Fitting a nanobody to an acidic strand edge on ribosomal protein bS6

An exposed β-strand offers a binder backbone hydrogen bonds, but the side chains around it must be accommodated too. At this site on the small ribosomal subunit protein bS6, acidic groups that are costly to strip of water lie beside hydrophobic ones that favor burial, and a nanobody has to suit both. Every structure and effect on binding described here was computed, not measured.

Target sequence: MRHYEVVFIVHPDQSEQVPAMVERYQTLVTGQGGAVHRLEDWGRRQLAYPIQKLVKAHYVCMNIECGQATLDELEHSFRYNDAVLRHLVIKTKKAQTSPSIMMKSVEREEARKASTEASAPAQAQ

Starting nanobody: QVQLVESGGGLVQAGGSLRLSCAASGRVSSFLTMGWYRQAPGKQRELVAAITLFGDTNYGDFVKGRFTISRGNAKNTVYLQMNSLSVEDTAVYYCAAGRYYNSPGFGVTEDQYSYWGQGTQVTVSS

Co-folded model of the target and the binder:
């Protein structure tokens, strides 16, 4: 068993299917004796460069512990899912359980947007 | 922007039941974890119940089978069915949601949740 950080990005028009994808991928990992130690939904984010003329995609980060056969099956599932645009697998030394820097950045961005919308009316004083 | 709005709180006699609801408003992706916390006067806020996208649940020890958490079909709504209420259950109940979780002890620590409701008062009279 080894630790991996797996990031996959999903076509933005398929964001509503992400919960089902996550359920399927978690079942694949845990059903073969692995573990999902952390799961983060980063939402729709701007791409650094266009993919298939898209400028945004839905990002998900999974931190898993599994064997090579499980990882191979997971990557196979990404490659044959038309909604998954890209994936990246990084071997890690240990289970990641704390929120990632990216997750904290996403949360700050959403809080800033909420504050801006709440204060849209002009101040009387 | 994401807002969580609780409903269903109020006054109830001991032994009674209440059903709390919480819905996210605004443009949302799915939440990986949703849950309920409560805070009584002079006490620390504590986990009541949490549920994952996958249906796994975690309950505070004091629940003792009396409460049930569930998610609605839209997966951005969570319910708390509270049965056999006692005076010790009097508190403000908060809905919480997160776009991440970790598997050990999910829902126990408040830092797993980025979104919180304003709270709904539950008062149980003897």
């Amino acid at each position: 068993m080894r630790h991996y950080e797996v990031v996959f990005i999903v076509h933005p028009d398929q964001s509503e299917q992400v919960p089902a994808m996550v359920e399927r991928y978690q079942t694949l990992v845990t059903g073969q004796g692995g573990a999902v130690h952390r799961l983060e939904d980063w939402g729709r984010r701007q791409l650094a460069y266009p993919i298939q003329k898209l400028v945004k995609a839905h990002y998900v980060c999974m931190n898993i512990e599994c064997g090579q056969a499980t990882l191979d099956e997971l990557e196979h599932s990404f490659r044959y899912n038309d909604a998954v645009l890209r994936h990246l697998v990084i071997k890690t030394k240990k289970a990641q359980t704390s929120p990632s820097i990216m997750m904290k950045s996403v949360e700050r961005e959403e809080a800033r947007k909420a504050s801006t919308e709440a204060s849209a009316p002009a101040q009387a004083q | 922007q994401v807002q969580l709005v609780e409903s269903g709180g109020g006054l109830v006699q001991a032994g009674g039941s209440l059903r709390l609801s919480c819905a996210a408003s605004g443009r949302v992706s799915s939440f990986l974890t949703m849950g309920w916390y409560r805070q009584a006067p002079g006490k620390q806020r504590e986990l009541v119940a949490a549920i994952t996208l996958f249906g796994d649940t975690n309950y505070g020890d004091f629940v003792k089978g009396r409460f049930t958490i569930s998610r609605g079909n839209a997966k951005n709504t969570v319910y708390l069915q509270m049965n056999s209420l006692s005076v010790e259950d009097t508190a403000v109940y908060y809905c919480a949601a997160g776009r991440y979780y970790n598997s050990p002890g999910f829902g126990v620590t408040e830092d797993q949740y980025s979104y919180w409701g304003q709270g709904t008062q539950v008062t149980v009279s003897s």

Numbering runs sequentially along each chain, without an antibody scheme. Initially, the binder's CDR3 loop paired with the backbone of target His37, Leu39 and Asp41, while CDR2 lay against a neighboring helix. Each trial modified the best design so far, called the working design, and was compared with it.

Trial 1 combined F54T and S114H. In CDR2, Phe54 had rested against target Val22, Glu23, Gln26 and Leu39, while Ser114 in CDR3 grazed target Glu107. Predicted affinity was lower, and no reliable pose emerged. Threonine may be too small to cover that patch, though neither change was tested alone.

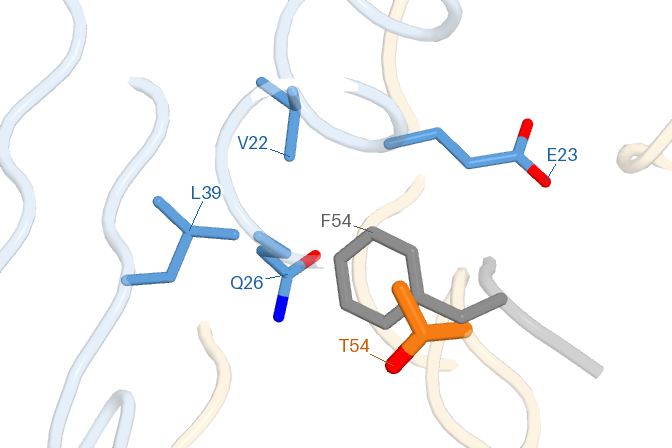
F54T beside target Val22, Glu23, Gln26 and Leu39, with the old side chain gray, the new one orange and target residues blue. Here and below, any dashes link polar atoms that lie close in one sampled model; a bond that most other predictions lack is treated as absent in the text.

Trial 2 made Y101F and N102Y in CDR3. Tyr101 had paired with the backbone of target Leu39, and Asn102 had hydrogen-bonded to that of target Thr97. The pair was predicted to be deleterious. The binder's placement was uncertain, leaving the cause unclear.

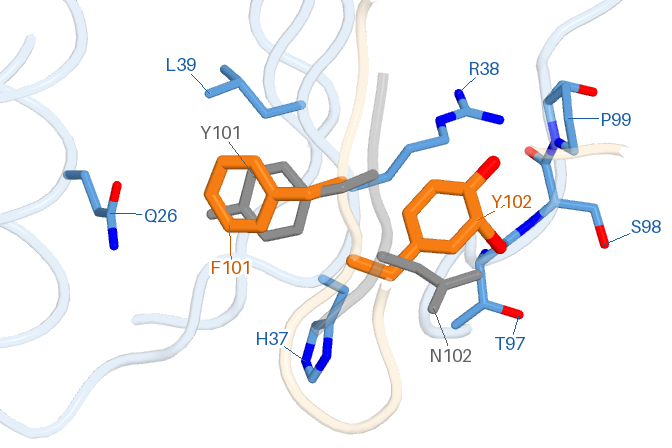
Y101F and N102Y near target Arg38, Leu39 and Thr97.

Trial 3 introduced Y100R and P104E in CDR3. Tyr100 had touched target Arg38, Glu40, Pro99 and Met103, whereas Pro104 had no consistent partner. Predicted affinity was higher, and both substitutions were kept. Arg100 retained the last three of those contacts and formed a salt bridge with target Glu107, while Glu104 met target Thr97. Elsewhere, binder Ser114 gained a hydrogen bond to target Glu110, and framework Lys75 lost its salt bridge to target Glu23. Arginine plausibly suits this spot because its stem can lie against nonpolar residues while its charged tip reaches an acid, although Glu104 may share the credit.

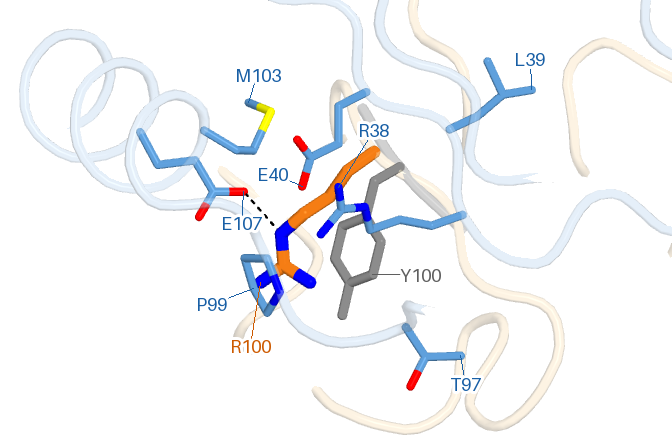
Y100R among target Glu40, Pro99, Met103 and Glu107.

Trial 4 paired R100I with S103V, replacing the arginine that bridged to target Glu107 and a CDR3 serine that paired with the backbone of target His37. Predicted affinity was much lower, with no dependable pose. Isoleucine cannot form the salt bridge, which may be part of the reason.

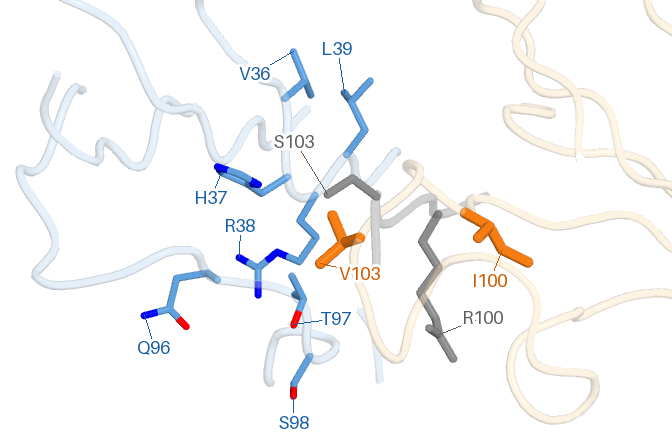
R100I and S103V overlaid on the earlier pose, near target His37, Arg38 and Thr97.

Trial 5 tested R99N and Y115R in CDR3. Arg99 had bonded to the backbone of target Asp41 and formed salt bridges with that residue and Glu110, which binder Tyr115 also touched. The combination was predicted to be strongly deleterious, and the binder could not be placed reliably. Short, neutral asparagine probably could not span both acids, and adding a positive charge at 115 did not compensate.

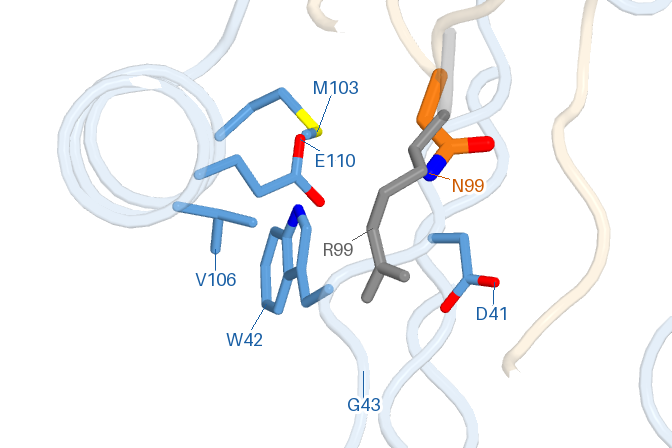
R99N overlaid on the earlier pose, near target Asp41 and Glu110.

Trial 6 made R100F alone, at the residue touching target Glu40, Pro99, Met103 and Glu107. Predicted affinity was far lower, and the pose was uncertain. Losing the salt bridge probably hurt, but the starting tyrosine had docked without one, so a wholly nonpolar tip among acids may be a further problem.

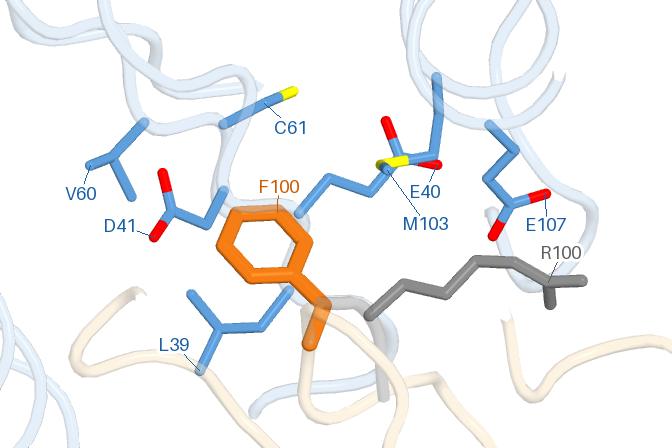
R100F overlaid on the earlier pose, near target Glu40, Met103 and Glu107.

In trial 7, R100E and Y101S changed the binder's partners for target Glu107 and Leu39. Together they were predicted to be highly deleterious. No convincing complex resulted, but a glutamate between target Glu40 and Glu107 would be expected to meet repulsion.

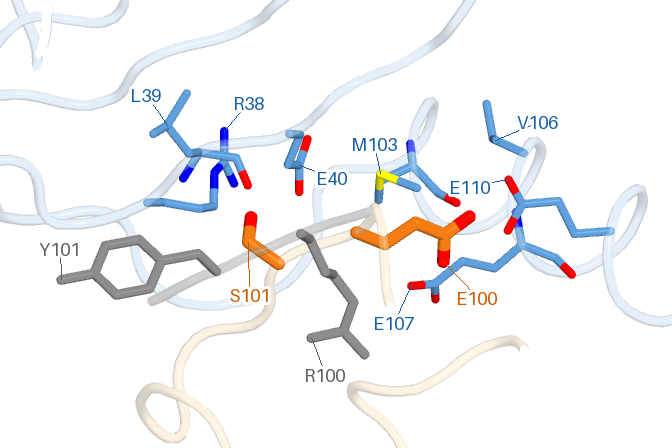
R100E and Y101S overlaid on the earlier pose, near target Leu39, Glu40 and Glu107.

Trial 8 made L32F in CDR1, where leucine had touched target Leu39 and Glu40. The substitution was predicted to be beneficial and joined the working design. Phe32 held those contacts and also reached target Val22 and Asp41, suggesting that the larger ring better filled the space between strand and helix. Binder Leu53 and Lys75 now engaged target Glu23, and binder Tyr101 met target Arg38. Binder Ser30 lost its contact with target Pro19, and Ser114 its hydrogen bond to target Glu110.

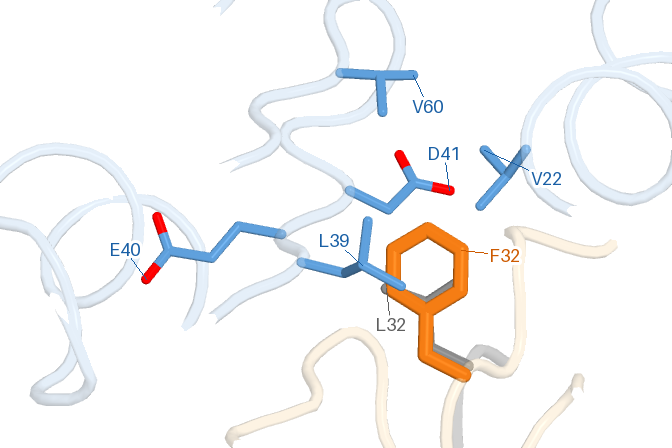
L32F beside target Val22, Leu39, Glu40 and Asp41.

Trial 9 combined R100Y and N102Y. Arg100 had bridged to target Glu107, and Asn102 had leaned on target Thr97. Predicted affinity was lower. Tyr100 hydrogen-bonded to Glu107, while Tyr102 spread across target Arg38, Thr97, Ser98 and Pro99 and hydrogen-bonded to Glu40. Binder Tyr101 lost touch with Arg38. The added contacts apparently did not repay what was given up, including the salt bridge.

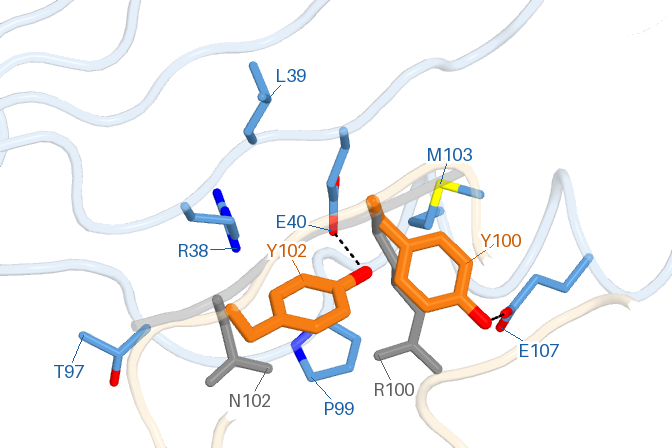
R100Y and N102Y among target Arg38, Glu40, Thr97 and Glu107.

Trial 10 brought F32K and S114Y. Phe32 had covered target Val22 and Leu39 through Asp41, while Ser114 only brushed target Glu107. The result was a much lower predicted affinity, without a trustworthy pose. Burying lysine's charge against valine and leucine may have been costly, even with acids nearby.

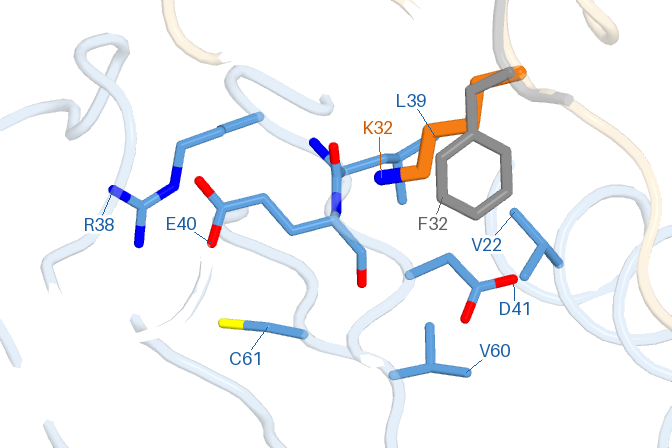
F32K overlaid on the earlier pose, near target Val22, Leu39 and Asp41.

Trial 11 made S30D in CDR1 and Y115F in CDR3, at residues hydrogen-bonded to target Asp41 and Glu110, respectively. These were predicted to be strongly deleterious, and the docking was uncertain. Each removed a hydroxyl suited to an acid, and Asp30 may also have repelled target Asp41.

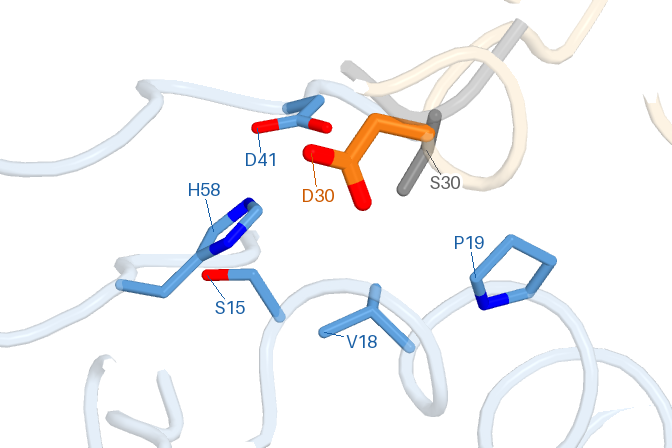
S30D overlaid on the earlier pose, near target Pro19 and Asp41.

Trial 12 paired S29F with N102G. Ser29 in CDR1 had grazed target Asp41, and Asn102 had rested on target Thr97. Predicted affinity was higher, so both were carried forward. Phe29 settled against Asp41, while Gly102 only skimmed target His37, Arg38 and Thr97. The ring may have added useful packing, or glycine may have eased the loop's turn; the contacts do not settle which.

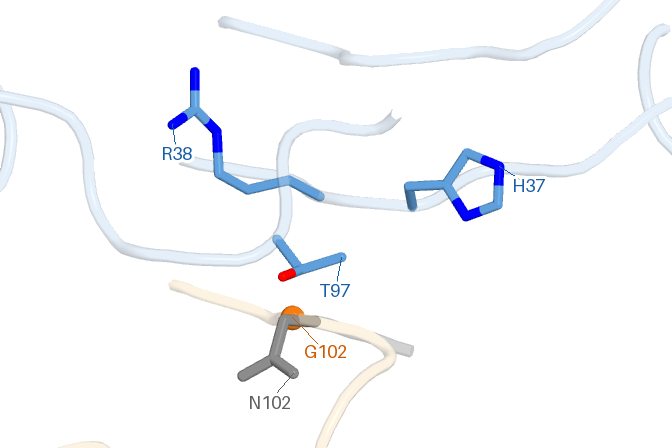
N102G beside target His37, Arg38 and Thr97.

Trial 13 tested D111P, at a CDR3 residue in only marginal contact with target Glu107. Predicted affinity was far lower, and no clear pose was found. So slight a contact does not explain this, but proline restricts the backbone and may have distorted the loop.

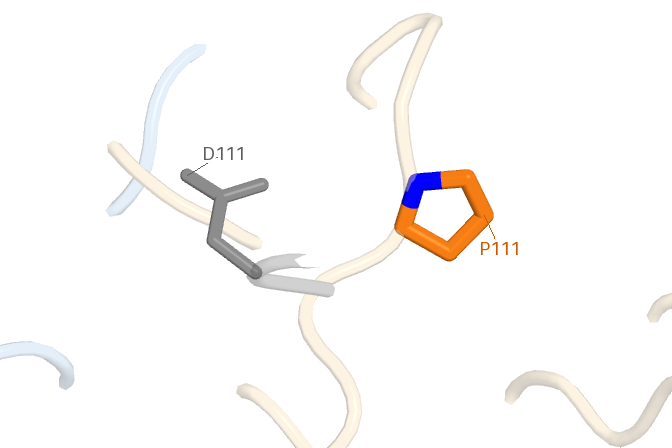
D111P overlaid on the earlier pose, with no target residue close enough to draw.

Trial 14 introduced G102Q and S103Q. Gly102 had made only glancing contacts, while Ser103 had bonded to the backbone of target His37. The pair was predicted to be very deleterious, leaving the binding geometry unresolved. Longer side chains perhaps disturbed the loop's approach to the strand.

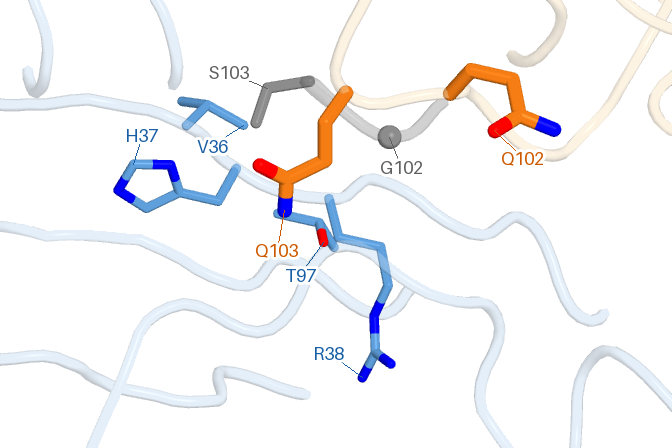
G102Q and S103Q overlaid on the earlier pose, near target His37, Arg38 and Thr97.

In trial 15, S30R and R100L replaced the serine bonded to target Asp41 and the arginine paired with target Glu107. Predicted affinity was much lower, with no reliable placement. Leucine gave up the charge at 100, and arginine may have been too long for serine's role at 30.

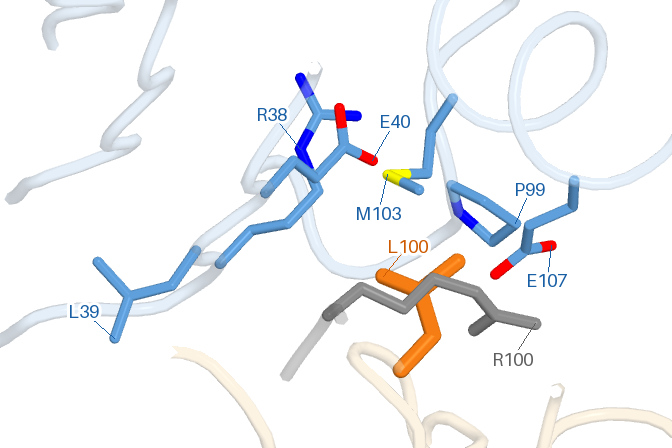
R100L overlaid on the earlier pose, near target Glu40, Met103 and Glu107.

Trial 16 combined F54Y, on the patch around target Val22 and Leu39, with R100N, opposite target Glu107. This was predicted to be strongly deleterious, and the pose remained doubtful. Asparagine lacks arginine's reach and charge, so the effect of the new hydroxyl at 54 cannot be judged separately.

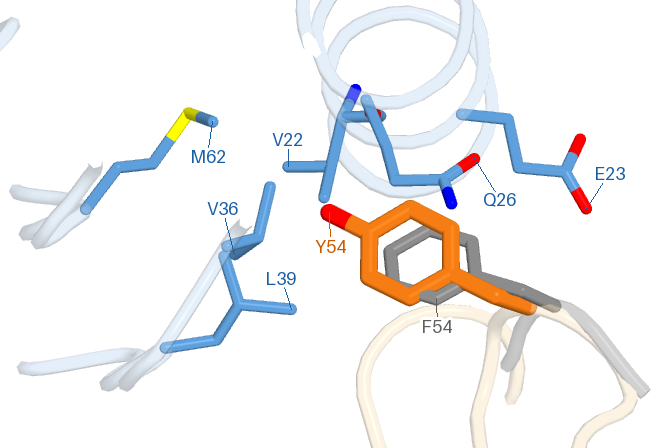
F54Y overlaid on the earlier pose, near target Val22, Gln26 and Leu39.

Trial 17 made R100G and S103D, at the binder's contacts with target Glu107 and His37. Predicted affinity was far lower. The nanobody docked differently, with Gly100 lacking a stable partner and Asp103 forming a salt bridge to target Lys94. That new pairing was apparently a poor exchange for the earlier arrangement.

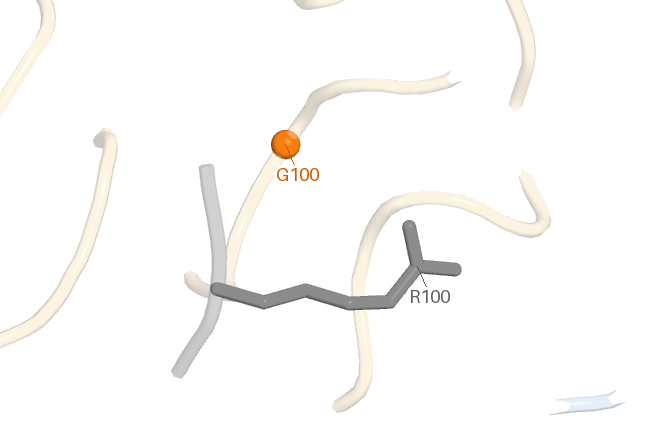
R100G with the old binder overlaid on the new pose and no target residue close enough to draw.

Trial 18 joined R100I and Y101S, at residues that had engaged target Glu107 and the strand around Leu39. They were predicted to be highly deleterious. In a changed pose, Ile100 touched target Val7, Trp42 and Met102, and Ser101 hydrogen-bonded to target Glu5 and Arg38. The shift suggests that the replaced side chains had helped align CDR3 with the strand.

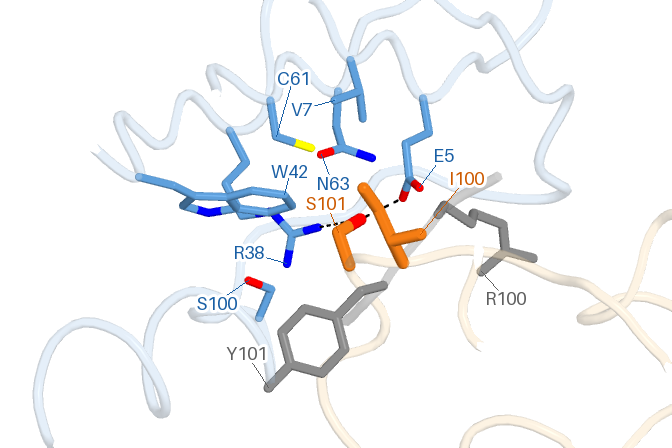
R100I and Y101S near target Glu5, Val7, Arg38 and Trp42, with the old binder overlaid on the new pose.

The best design overall came from trial 12 and carried S29F, L32F, Y100R, N102G and P104E. Its predicted affinity was much higher than that of the starting nanobody, and its interface was modelled with confidence.

Final sequence: QVQLVESGGGLVQAGGSLRLSCAASGRVFSFFTMGWYRQAPGKQRELVAAITLFGDTNYGDFVKGRFTISRGNAKNTVYLQMNSLSVEDTAVYYCAAGRRYGSEGFGVTEDQYSYWGQGTQVTVSS

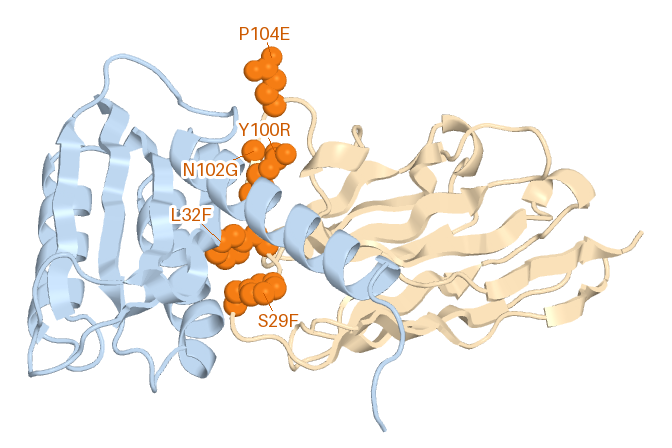
The whole final complex, with the target pale blue, the binder pale orange and side chains that differ from the start as orange spheres.

The predictions favor a binder whose residues 99, 101 and 103 pair with the backbone of target Asp41, Leu39 and His37, while arginines at 99 and 100 reach target Glu110 and Glu107. They also favor phenylalanines at 32 and 54 over target Val22 and Leu39, and hydroxyls at 30 and 115 facing target Asp41 and Glu110. Of these preferences, only Phe32 and Arg100 were isolated by single substitutions. Binder Phe29, Gly102 and Glu104 likewise arrived in pairs of changes, so their individual worth is uncertain.

The same predictions argue against nonpolar or acidic side chains at binder position 100 and proline at 111, and more tentatively against charge at 32 or bulk at 102 and 103.